Scientist: The target is RlmB, a 23S rRNA guanosine 2'-O-methyltransferase from the Cyanobacteriota/Melainabacteria group, possibly just one domain of it. Its site is a mostly helical surface bordered by loops.

The target sequence is: MFRYRDLSELLELLKAKSEPPFFLLLDGIEDPHNLGAILRTAEAAGVHGVVIRKARQVPVTETVIKVSTGAANFVPIARVPNIAEAIRSLKKEMIKIVGVEIDGKRLYNEADYREAVALVIGSEGKGLSRLVKEQCDEVVRLPMKGKISSLNASVAAGIVLYEVLRQRGQGSP

The starting minibinder, 66 residues long, is: DDADDDDDELERSFKEIAEIFRERIREMKKNGDNPERIEFLQDMLDEILEYWRAQRDEDEDEDEDE

How do they meet?

Colleague: Every structure and binding outcome here is computed, and nothing is measured. The binder's first helix lies against target Tyr108, Tyr162, Glu163 and Arg166. Its second runs from target Arg40 and Thr69, past Val155 and Ile159, to the loop around Pro143.

Scientist: Take binder edits Ser13Thr and Met44Phe. Ser13, in the first helix, hydrogen-bonds to target Tyr108 and Glu163, while Met44, in the second, rests on target Ser154 and Val155. What happens?

Colleague: Predicted affinity falls sharply, and the mutant has no reliable placement. Extra bulk at either position could be responsible.

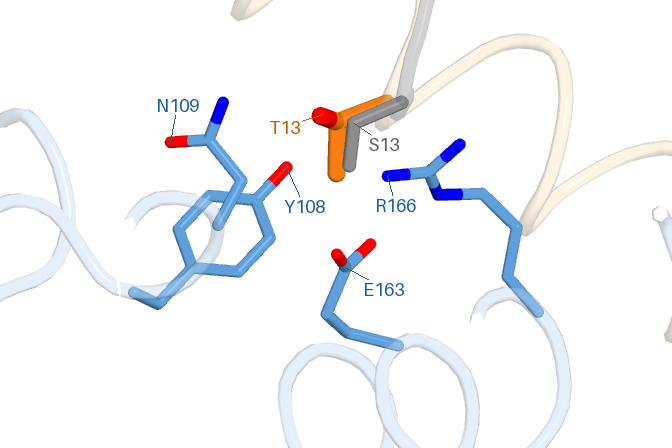
Ser13Thr is overlaid on the starting pose, with the old side chain gray, the new one orange, and target Tyr108, Asn109, Glu163 and Arg166 blue. Each close-up shows one of several predicted models, with close polar atoms joined by dashes; some don't hold up in repeat predictions, and the text doesn't count them.

Scientist: And Ser13Tyr with Gln55Phe? Gln55, late in the second helix, lies along target Pro143 to Lys145 and hydrogen-bonds to that lysine's backbone.

Colleague: That mutant is far inferior by the score, with no dependable pose. Tyrosine may crowd the serine's spot, and phenylalanine cannot make glutamine's side-chain bond.

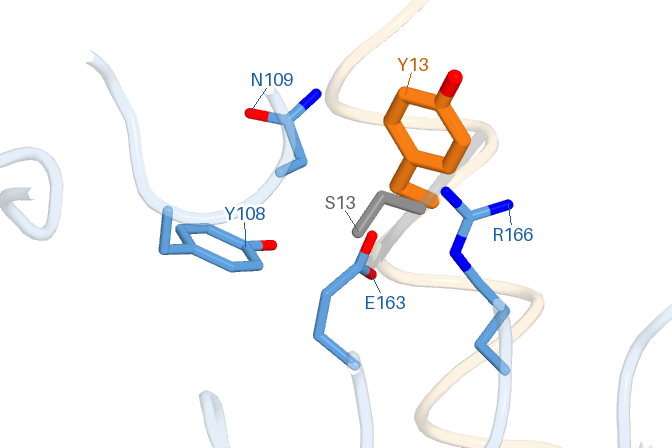
Ser13Tyr is overlaid on the starting pose beside target Tyr108, Asn109, Glu163 and Arg166.

Scientist: What about Ser13Asn, Phe14Met, Glu16Arg and Ile48Thr? Besides the serine's bonds, Phe14 grazes target Tyr108, Glu16 forms a salt bridge with target Arg166, and Ile48 meets target Ile159.

Colleague: It is predicted to bind much more weakly, and its position is uncertain. The new arginine plausibly repels target Arg166, though any of the four edits could contribute.

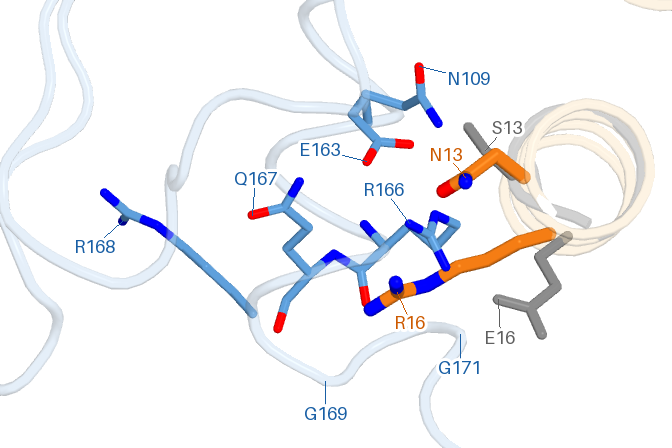
Ser13Asn and Glu16Arg are overlaid on the starting pose near target Asn109, Glu163 and Arg166.

Scientist: How do Trp52Phe and Asp57Gly fare? Neither second-helix residue contacts the target consistently.

Colleague: Predicted affinity rises, making this the current lead. Phe52 brushes target Ile159 and binder Phe14 settles against target Tyr108, while binder Gln55 loses target Met144. The smaller ring may let the helices seat better, but the contacts explain little.

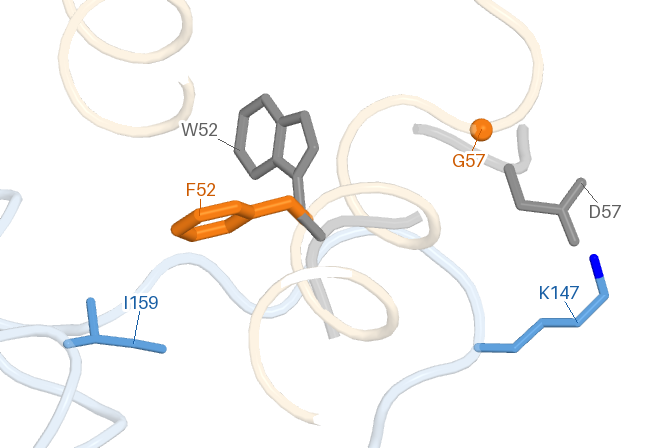
Trp52Phe and Asp57Gly appear with target Lys147 and Ile159.

Scientist: Consider Glu16Asn, Ile17Met, Phe21Glu and Arg24Tyr in the first helix. Glu16 pairs with target Arg166, Ile17 and Phe21 press on target Tyr162, and Arg24 skims that ring and target Ala44.

Colleague: By the score it is far inferior, and no trustworthy pose emerges. Losing a salt bridge while putting charge into a nonpolar contact is probably costly.

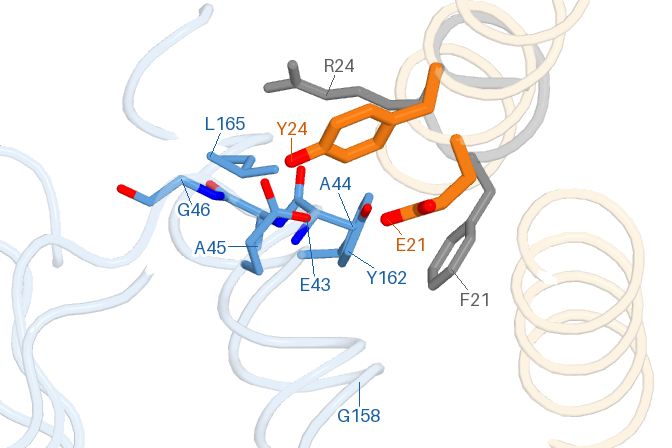
Arg24Tyr and Phe21Glu are overlaid on the lead's pose near target Glu43, Ala44, Tyr162 and Leu165.

Scientist: What of Glu9Val, Ile20Ala, Arg24Lys and Asp59Ser? Glu9 grazes target Asn109, Ile20 covers target Tyr162, Leu165 and Arg166, Arg24 makes those light contacts, and Asp59 pairs with target Lys145.

Colleague: Predicted affinity falls a long way. Val9 reaches target Leu107 and Lys24 meets target Tyr162, but Ala20 keeps only that tyrosine, and Ser59 loses the salt bridge. Those losses likely outweigh the gains.

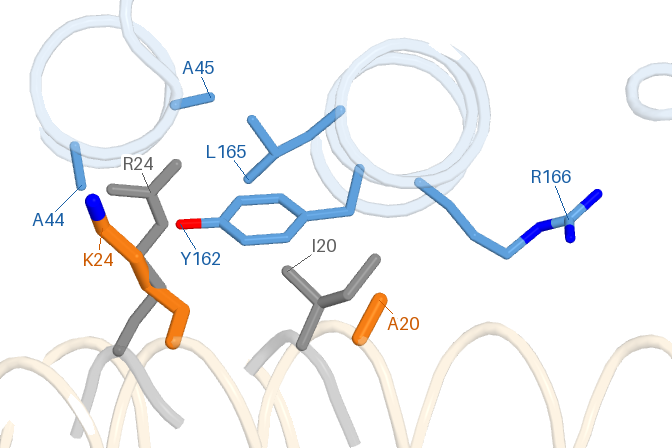
Arg24Lys and Ile20Ala appear with target Ala44, Tyr162, Leu165 and Arg166.

Scientist: And Arg37Ala with Gln55Met? Arg37, early in the second helix, forms a salt bridge with target Glu43 and touches target Thr69. Gln55 holds target Pro143 and Lys145.

Colleague: This mutant is predicted to bind more tightly and becomes the current lead. Ala37 meets target Arg40. Met55 lies against target Pro143, Met144, Lys145 and Ile148, bonding to the lysine through its own backbone, and binder Asn34 gains a hydrogen bond to target Thr69's backbone. Flexible, nonpolar methionine may suit the Pro143 loop, though neither edit is isolated.

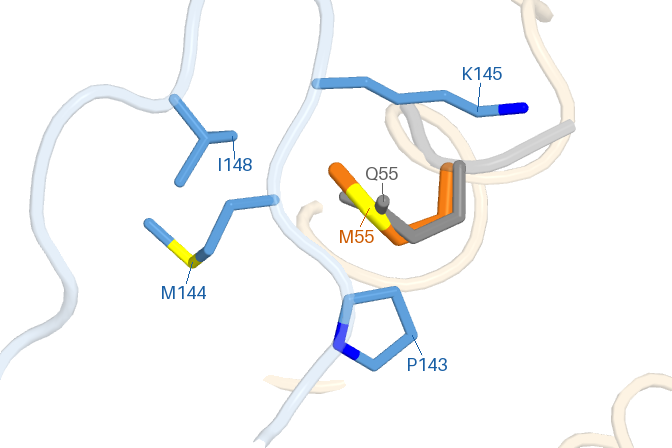
Gln55Met appears with target Pro143, Met144, Lys145 and Ile148.

Scientist: What do Glu9Asp and Phe40Tyr do? Glu9 brushes target Asn109, and Phe40, in the second helix, rests on target Ala37 and Arg40.

Colleague: Predicted affinity is about level, so the lead stays. Both keep their contacts, suggesting the added hydroxyl offers little.

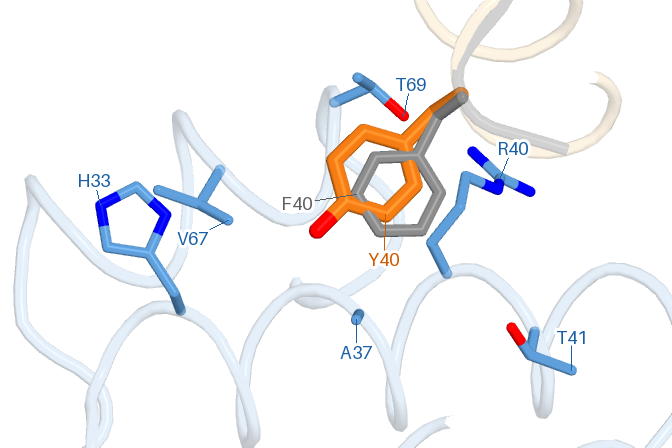
Phe40Tyr appears with target Ala37, Arg40, Thr41 and Thr69.

Scientist: Take Leu10Tyr and Met28Gln, at opposite ends of the first helix's contact face. Leu10 spans target Tyr108 and Pro143, while Met28 just reaches target Arg40.

Colleague: The pair is far inferior by the score. Tyr10 retains target Pro143 but loses Tyr108, and Gln28 makes only glancing contacts. Leucine's shape probably fits that gap better.

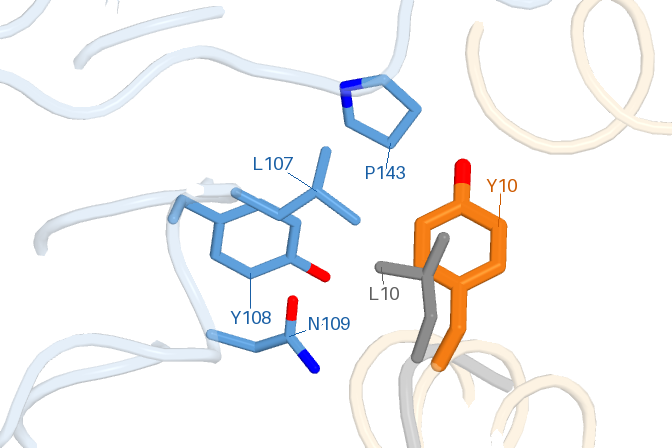
Leu10Tyr appears with target Leu107, Tyr108, Asn109 and Pro143.

Scientist: How about Asp6Tyr, Arg24Glu, Asn34Val and Met55Ala? Asp6 sits near the like-charged target Glu110. Arg24 and loop residue Asn34 bond to the backbones of target Ala44 and Thr69 respectively, and Met55 covers the target's Pro143 loop.

Colleague: Predicted affinity falls steeply, leaving no credible pose. Alanine likely gives up the loop packing, and Glu24 may be repelled by target Glu43.

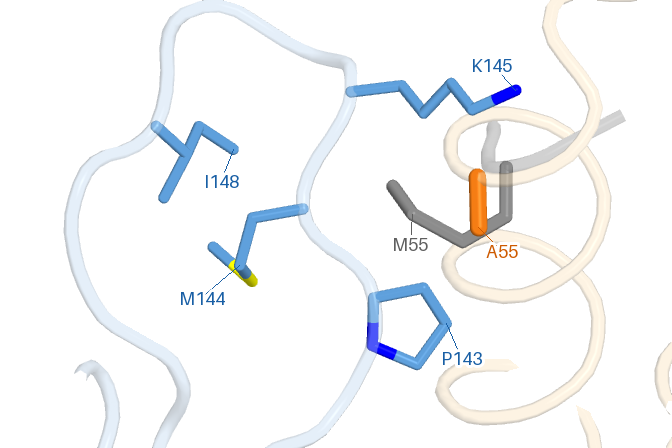
Met55Ala is overlaid on the lead's pose beside target Pro143, Met144, Lys145 and Ile148.

Scientist: And Phe21Val with Glu36Leu? Phe21 leans on target Tyr162, and Glu36, in the second helix, on target Thr69.

Colleague: It is predicted to bind more weakly. Val21 still meets the tyrosine, but Leu36 hardly reaches the threonine, and binder Asn34 loses its bond there. Either that loosening or the missing ring could matter.

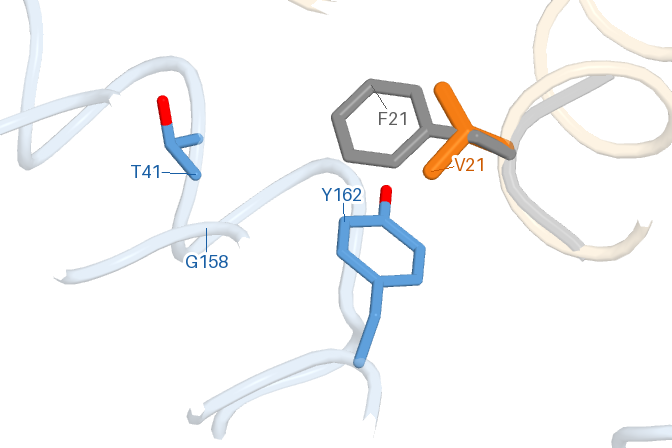
Phe21Val appears with target Thr41, Gly158 and Tyr162.

Scientist: What about Ser13Asn with Ala37Val? Ser13 still bonds to target Tyr108 and Glu163, and binder Ala37 touches target Arg40.

Colleague: The mutant is far inferior by the score. Asn13 keeps both bonds and Val37 keeps its contact, though binder Asn34 loses its bond to target Thr69. That hardly explains so large a drop. Every larger residue tried at binder position 13 accompanies a steep loss, hinting at limited room, but always alongside other edits.

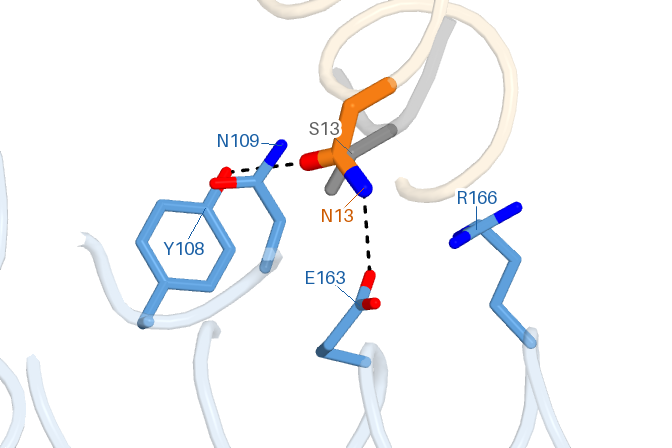
Ser13Asn appears with target Tyr108, Asn109, Glu163 and Arg166.

Scientist: Consider Glu9Arg, Ile20Leu, Phe40Ala and Met44Asp. Glu9 skims target Asn109, and Ile20 covers target Tyr162, Leu165 and Arg166. Phe40 lies on target Ala37 and Arg40, and Met44 on target Ser154 and Val155.

Colleague: It is superior by the score and becomes the current lead. Asp44 forms a salt bridge with target Arg40 and touches target Thr41, while binder Arg24 gains a salt bridge to target Glu43. Arg9 and Leu20 keep their predecessors' contacts, and Ala40 still meets target Arg40. Removing the ring may give that arginine room to pair with aspartate, but the four edits share the credit.

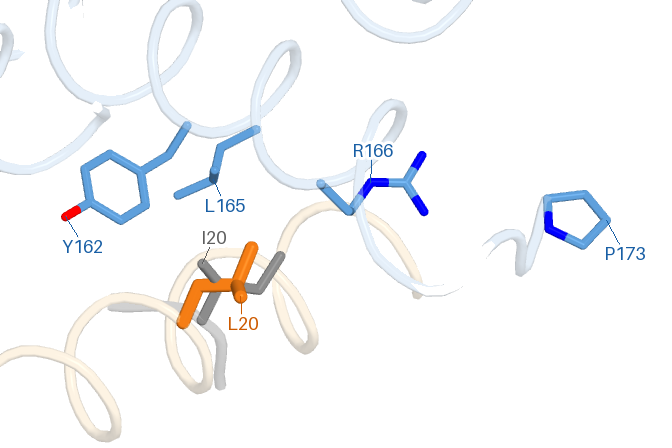
Ile20Leu appears with target Tyr162, Leu165, Arg166 and Pro173.

Scientist: What follows from Leu41Phe and Ile48Val in the second helix? Leu41 touches target Ala44, and Ile48 target Gly158 and Ile159.

Colleague: Predicted affinity barely moves, and the lead stands. Phe41 adds target Thr41 and Tyr162, while Val48 loses target Gly158. Both nonpolar swaps seem tolerated.

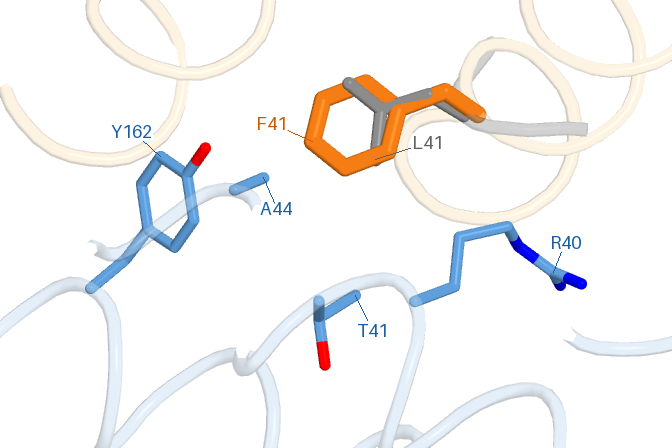
Leu41Phe appears with target Arg40, Thr41, Ala44 and Tyr162.

Scientist: And Glu47Gln with Glu64Asp? Glu47 rests on target Val155, while Glu64, in the tail, has no lasting contact.

Colleague: They are about even with the lead by the score and are not kept. Gln47 meets the same valine, so that contact apparently needs no charge.

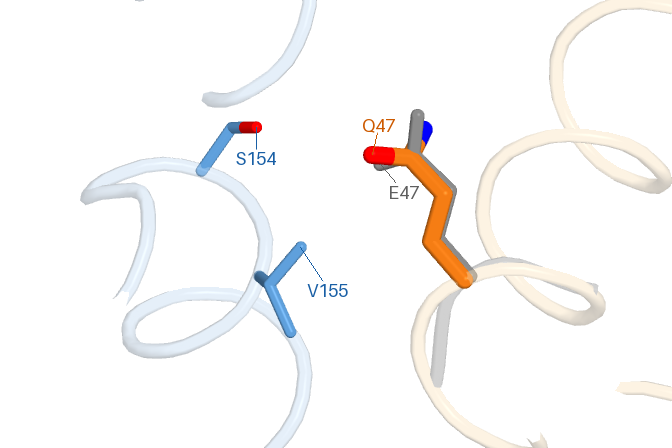
Glu47Gln appears with target Ser154 and Val155.

Scientist: Suppose Leu41Phe comes with Asp2Glu. Leu41 sits on target Ala44, and Asp2, in the opening loop, has no steady partner.

Colleague: It is predicted to bind about as tightly, so the lead is unchanged. Phe41 again adds target Thr41 and Tyr162, and Glu2 stays free. More contact need not mean higher predicted affinity.

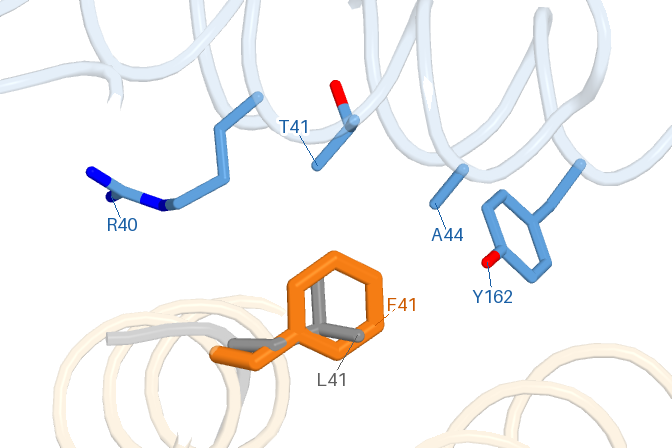
Leu41Phe is shown in this mutant beside target Arg40, Thr41, Ala44 and Tyr162.

Scientist: How do Leu10Val and Tyr51Trp fare? Leu10 spans target Tyr108 and Pro143. Tyr51, in the second helix, nestles among target Leu142, Pro143, Leu151 and Ile159, hydrogen-bonding to the proline's backbone.

Colleague: Predicted affinity falls. Val10 no longer reaches target Pro143, and Trp51 gains target Val155 but loses Leu142 and the hydrogen bond. Both edits plausibly loosen the hold on that loop.

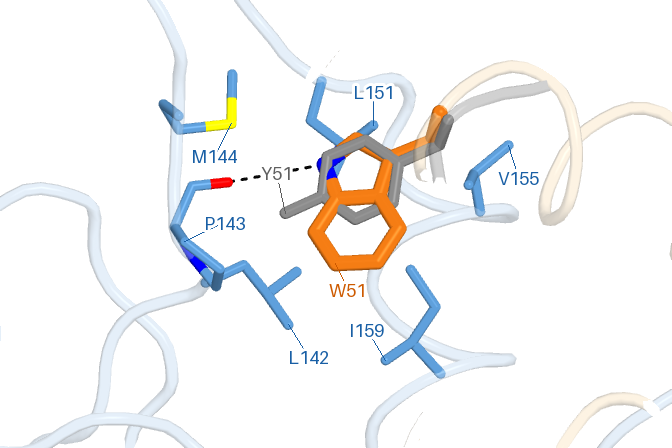
Tyr51Trp appears with target Leu142, Pro143, Leu151, Val155 and Ile159.

Scientist: What about Glu19Ala and Lys30Ala? Neither first-helix residue has a regular target contact.

Colleague: By the score it is essentially a tie, and the lead stays. The alanines make no steady contact either, which probably explains it.

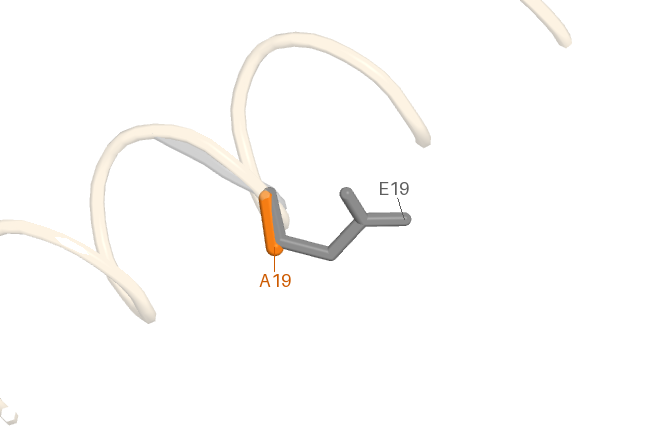
Glu19Ala appears with no target residue close enough to draw.

Scientist: Which design is best overall?

Colleague: The one carrying Glu9Arg, Ile20Leu, Arg37Ala, Phe40Ala, Met44Asp, Trp52Phe, Gln55Met and Asp57Gly. It is far superior to the start by the score, with a confidently predicted interface.

Its sequence is: DDADDDDDRLERSFKEIAELFRERIREMKKNGDNPEAIEALQDDLDEILEYFRAMRGEDEDEDEDE

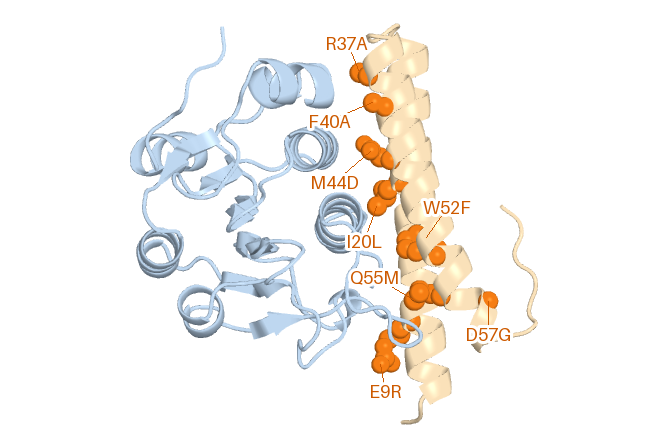
The whole final complex shows the target in pale blue and the binder in pale orange, with side chains that differ from the start as orange spheres.

Scientist: So what does this target want from a binder?

Colleague: The edits come in groups, so single-position preferences are inferences. On the first helix, the predictions favor Leu10 spanning target Tyr108 and Pro143, a small Ser13 bonding to target Tyr108 and Glu163, and an acidic Glu16 facing target Arg166. Sizeable nonpolar residues at binder positions 17, 20 and 21 surround target Tyr162, and Arg24 pairs with target Glu43.

On the second helix, they favor small residues at 37 and 40 together with Asp44 facing target Arg40, and nonpolar ones at 41, 48 and 52. Tyr51 supplies packing and a hydrogen bond to the target's Pro143 loop, with flexible Met55 alongside.

They disfavor combinations that enlarge binder Ser13, resize Leu10, reverse the charge at 16 or 24, shrink the side chains at 20, 21 or 55, or remove Tyr51's hydrogen bond.